Nanobody design against an archaeal TrmB domain protein

The target is an archaeal protein containing the N-terminal domain of the transcription regulator TrmB. The starting nanobody sits on a site of helices and loops, where hydrophobic side chains lie among charged ones.

Target sequence: MANPFSKNLCSPNQIEGIDLNQLVSGVLTLNELETSILFLLFDENLSALELSKLTRKHRSTIQKALSTLMGKGLIIRRKKGLKRGYHYTYASIPKGKVKEIMIRYIDEQTKCLVERIGEEL

Starting nanobody: QVQLQESGGGLVQPGGSLRLSCAASGRISSNYYTSWFRQAPGKEREFVAVASGSGSYTFYADSVQGRFTVSRDDAKNTVYLQMNSLKPEDTAVYYCAILLLKSKDDDDLYWGQGTQVTVSA

Numbering runs sequentially along each chain, and all replacements are in the binder. The structures and the changes in binding are all predictions, and none has been measured.

The first design makes S54T in CDR2, where serine hydrogen-bonds to target Asp43. Predicted affinity is about the same. Threonine keeps those bonds and adds some packing, apparently to little effect, so the starting nanobody remains the working design.

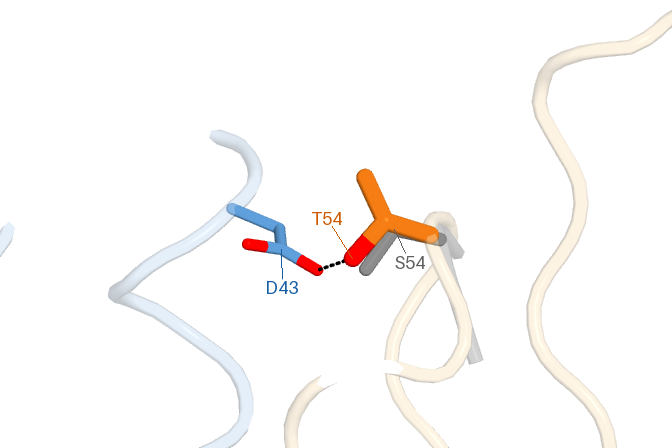
S54T beside target Asp43, with the old side chain gray, the new one orange and the target blue. Throughout, dashed lines are the polar contacts of just the one model drawn; the text follows the consensus of the predictions, so the two can differ.

The next combines Y33T, S52E, L101Y and D108S. Binder Tyr33 lies against target Leu40, Glu44, Leu46 and Leu54, bonding to the backbone of the first two. Ser52 bonds to target Asp43, Leu101 touches target Glu44 and Leu46, and Asp108 pairs with target Lys53. The set is expected to reduce affinity greatly, and no reliable complex emerges. Losing the ring and placing an acid beside Asp43 are plausible causes.

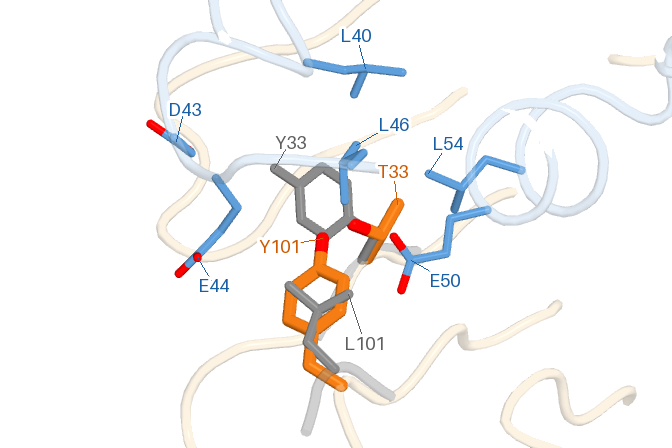
Y33T and L101Y overlaid on the earlier pose, near target Leu40, Glu44, Leu46 and Leu54.

A51Y replaces a CDR2 alanine that only grazes target Leu40. A large reduction in affinity is expected. The binder finds no convincing placement, perhaps because tyrosine is too bulky here.

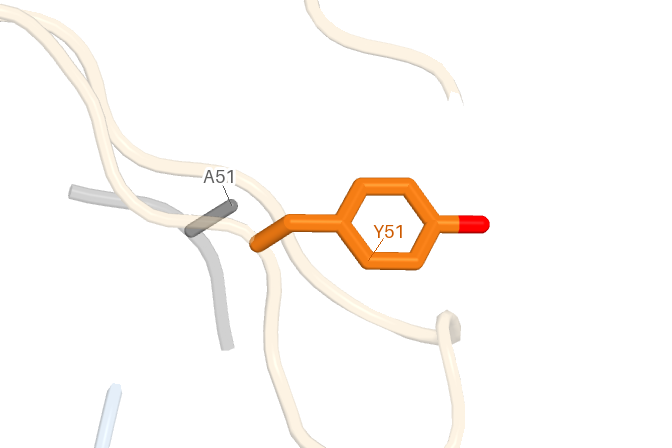
A51Y, with no target residue near enough to draw.

N31R and D105E alter a CDR1 asparagine that skims target Glu44 and a CDR3 aspartate with no lasting contact. The pair is expected to enhance affinity and enters the working design. Arg31 forms a salt bridge with Glu44 while Glu105 stays free, so charge pairing is the likelier explanation, though neither replacement is tested alone.

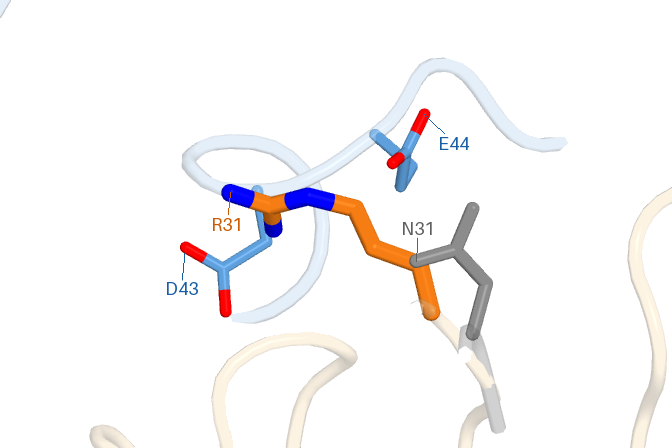
N31R beside target Asp43 and Glu44.

L101P replaces a CDR3 leucine resting on target Glu44. It is expected to enhance affinity and is carried forward. Proline keeps that contact, and binder Arg31 gains packing against target Asp43. A stiffer loop may be the benefit.

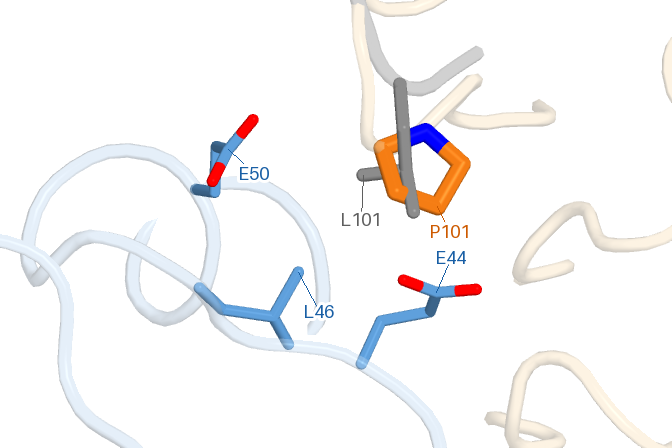
L101P with target Glu44, Leu46 and Glu50.

F59T changes the CDR2 ring that covers target Asn21, Ser36, Phe39 and Leu40. It is expected to reduce affinity sharply. Threonine hydrogen-bonds to Ser36 but no longer reaches Leu40, suggesting that a small polar group is a poor substitute for hydrophobic bulk.

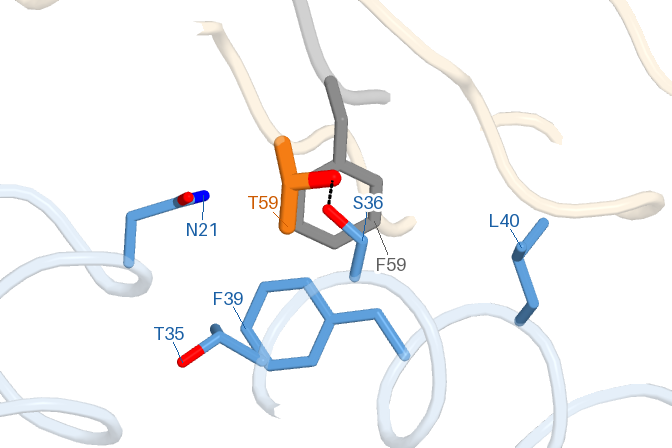
F59T among target Asn21, Ser36, Phe39 and Leu40.

G53P, S56R, K104Y and D107G come together. The Gly53 backbone bonds to target Asp43, Asp107 brushes target Lys53, and the other two have no steady partner. The set is expected to enhance affinity, and all four join the working design. Pro53 rests on Asp43, Tyr104 reaches target Lys80, and the Gly107 backbone bonds to target Glu50 and Lys53. A closer-fitting CDR3 may outweigh the repulsion between binder Arg56 and target Lys95, but individual contributions are unknown.

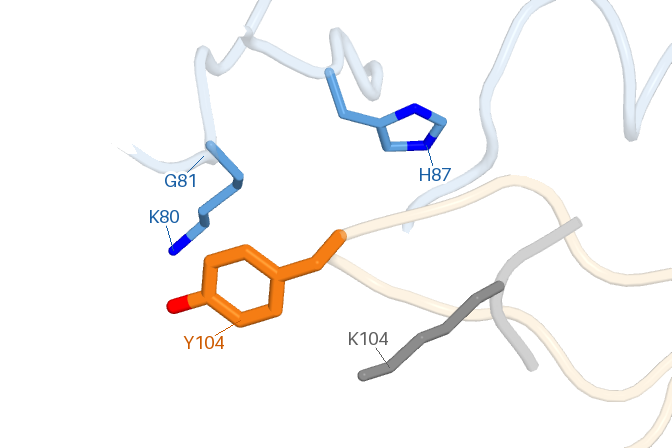
K104Y near target Lys80, Gly81 and His87, with the old binder overlaid on the new pose.

S103Y changes a CDR3 serine at the fringe of target Lys80, His87 and Thr89. Expected affinity hardly moves, and serine stays. Tyrosine bonds to target Glu44 and touches Asn45, so added contacts need not bring a gain.

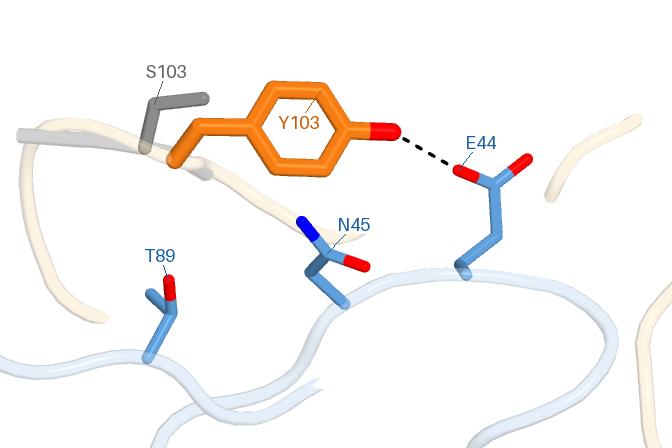
S103Y with target Glu44, Asn45 and Thr89.

S35K and P53V replace a CDR1 serine bonded to the backbone of target Leu54 and the proline against target Asp43. They are expected to reduce affinity greatly, leaving no dependable pose. Lysine may be too long for the serine's space.

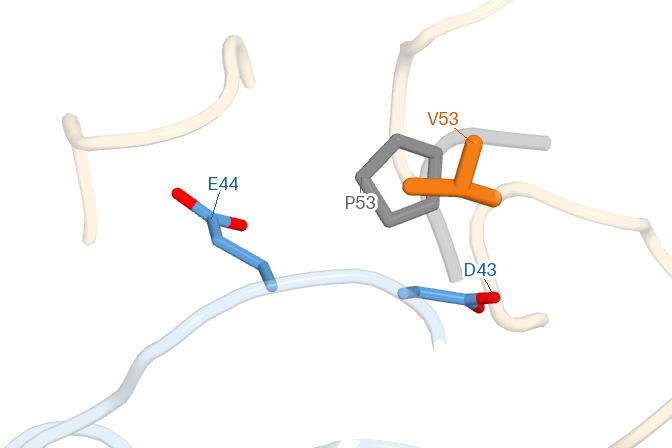
P53V beside target Asp43 and Glu44.

L99I, P101I, Y104F and E105D all fall in CDR3. Leu99 lies on target Glu50, Lys53 and Leu54, Pro101 on target Glu44 and Leu46, and Tyr104 on target Lys80, while the Glu105 backbone bonds to target His87. This design is expected to reduce affinity. Ile99 keeps its partners, but Ile101 loses Leu46 and Phe104 scarcely meets the target. Binder Asp106 also approaches target Glu50, which may add repulsion.

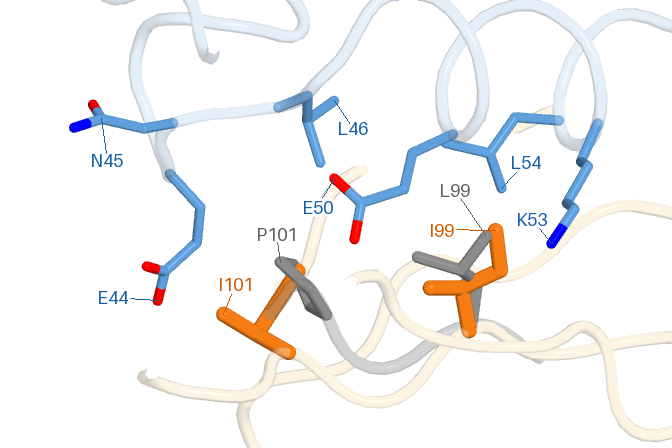
L99I and P101I with target Glu44, Leu46, Glu50, Lys53 and Leu54.

S35E and S52G change the serines that bond to the target's Leu54 backbone and Asp43, respectively. Affinity is expected to fall steeply, and the pose is uncertain. Burying a charge or losing a hydrogen bond could be responsible.

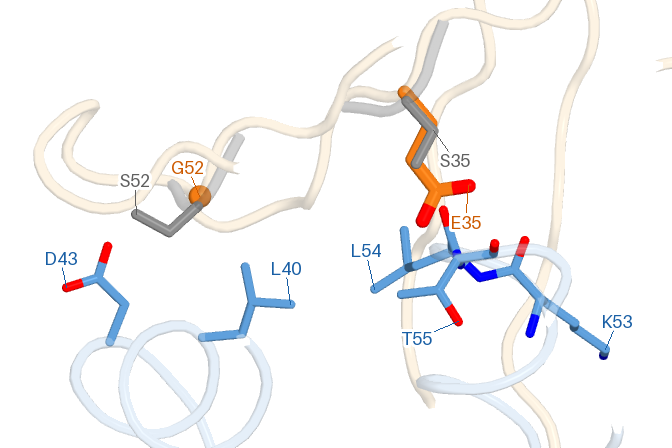
S35E and S52G overlaid on the earlier pose, near target Asp43 and Leu54.

Another design makes S35Y, Y57K, F59L and L99K. Binder Tyr57 lies against target Phe39, Phe42 and Asp43 and bonds to Lys95, while the other three meet the patch around target Leu40 and Leu54. The set is expected to reduce affinity greatly. No trustworthy complex results, possibly because two lysines now face largely hydrophobic surface and position 35 is crowded.

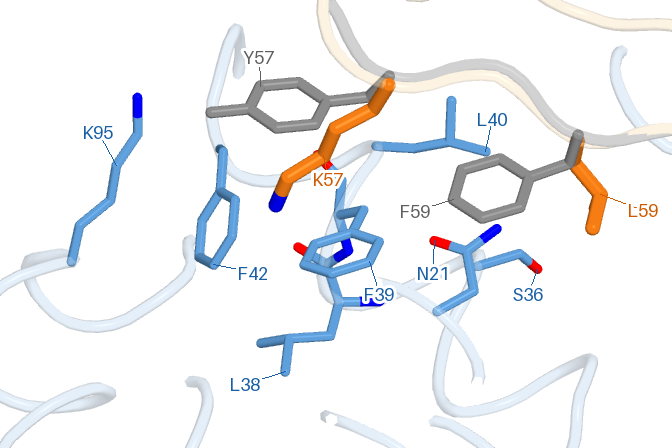
Y57K and F59L overlaid on the earlier pose, near target Phe39, Leu40, Phe42 and Lys95.

F59L, L99I, Y104R and E105Q alter two residues on that same patch and the two that reach target Lys80 and His87. A large loss of affinity is predicted. Leu59 touches only target Ser36, Ile99 holds its contacts, and Arg104 and Gln105 make only glancing ones. The binder's Lys102 backbone also loses its bond to target Glu50, so a disturbed CDR3 may contribute.

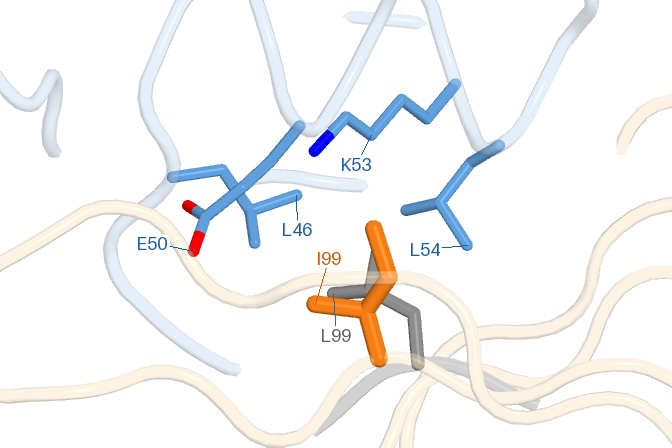
L99I with target Leu46, Glu50, Lys53 and Leu54.

P53K and G107N replace the proline on target Asp43 and the glycine bonded to target Glu50 and Lys53. They are expected to reduce affinity sharply. The new lysine pairs with target Glu44 as binder Arg31 loses that bridge, and Asn107 bonds to Glu50. The lysine may merely displace Arg31, while asparagine may strain a turn suited to glycine.

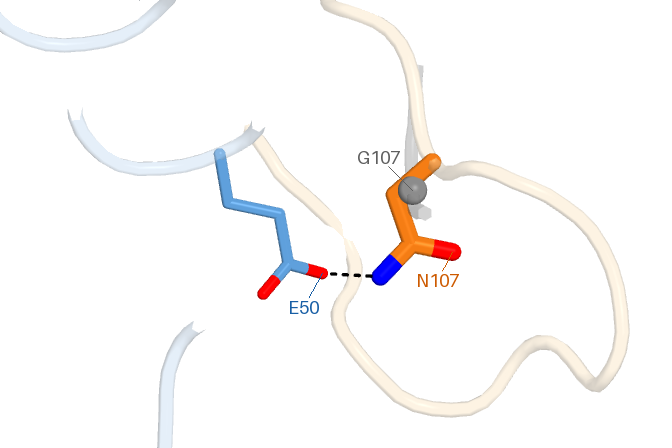
G107N beside target Glu50.

T34M, L100G, S103E and Y104G affect residues with little target contact, apart from Tyr104 on target Lys80. The design is expected to reduce affinity. None of the new residues holds a contact, and binder Leu99 and Pro101 each lose one, perhaps because two more glycines loosen CDR3.

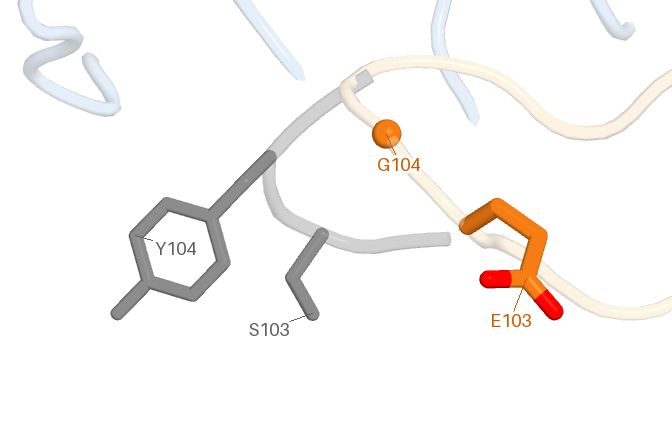
Y104G and S103E, with the old binder overlaid on the new pose and no target residue in range.

Y33L and S103N change the tyrosine lying among the target's leucines and a peripheral CDR3 serine. Lower affinity is expected. Leu33 keeps most of the packing but loses target Leu40 and both bonds to the target backbone, which suggests that hydrophobicity alone is not enough here. Asn103 has no steady partner.

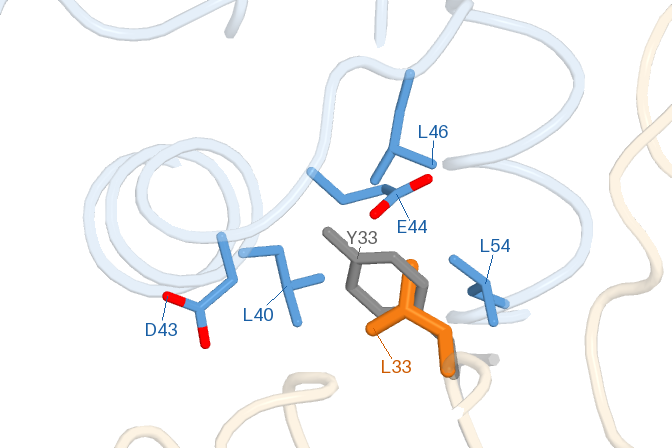
Y33L among target Leu40, Glu44, Leu46 and Leu54.

T34V, P53A, K102R and Y104D follow. Thr34 has no steady contact, while the other three meet target Asp43, Glu50 and Lys80, respectively. Predicted affinity is essentially unchanged, and the working design stands. Ala53 and Arg102 keep those partners, but Asp104 only grazes Lys80. New CDR3 hydrogen bonds to target His87 may compensate.

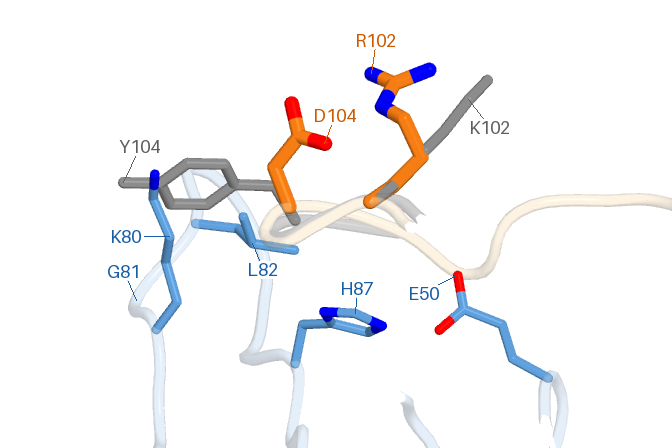
Y104D and K102R with target Glu50, Lys80 and His87.

F59L alone replaces the ring over target Asn21, Ser36, Phe39 and Leu40. It is expected to leave affinity about the same and is not kept. Leucine retains only Ser36, so the contacts do not explain why it fares better than threonine, though its hydrophobicity might. The earlier losses in sets containing F59L therefore probably involve the accompanying replacements.

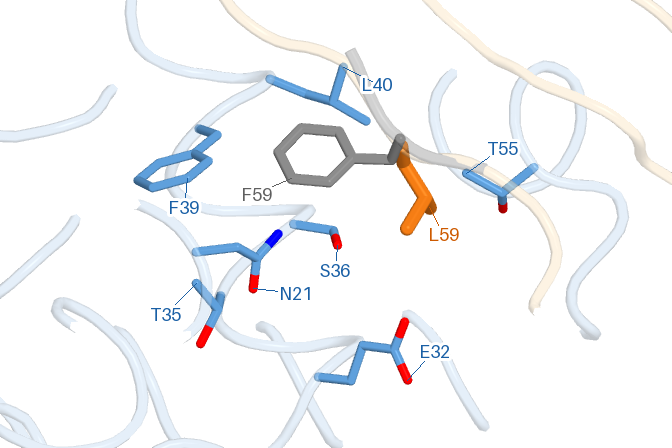
F59L with target Asn21, Ser36, Phe39 and Leu40.

The best design overall carries N31R, G53P, S56R, L101P, K104Y, D105E and D107G. It is expected to enhance affinity greatly over the start, and its interface is modelled with confidence.

Final sequence: QVQLQESGGGLVQPGGSLRLSCAASGRISSRYYTSWFRQAPGKEREFVAVASPSGRYTFYADSVQGRFTVSRDDAKNTVYLQMNSLKPEDTAVYYCAILLPKSYEDGDLYWGQGTQVTVSA

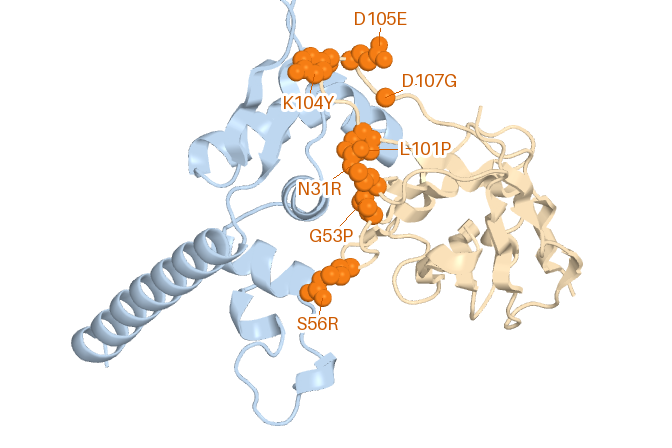
The final complex, with the target pale blue, the binder pale orange and side chains changed from the start as orange spheres.

Against this target, the predictions favor an aromatic and hydrophobic core over target Phe39, Leu40, Leu46 and Leu54. The binder supplies it with Tyr33, which also bonds to backbone, along with Val50, Tyr57, Leu99 and phenylalanine or leucine at 59. Around that core they favor small hydrogen-bonding residues at binder positions 35, 52 and 54, and arginine at 31 facing target Glu44. In CDR3 they favor Pro101 and, on evidence from combined replacements only, Gly107 against target Glu50 and Lys53. Binder positions 103 and 104 appear more tolerant.

The predictions disfavor tyrosine at binder position 51 and threonine at 59. With less certainty, since these come in combinations, they also argue against large or charged residues at 35, removing Tyr33 or Ser52, and lysine at 53, 57 or 99.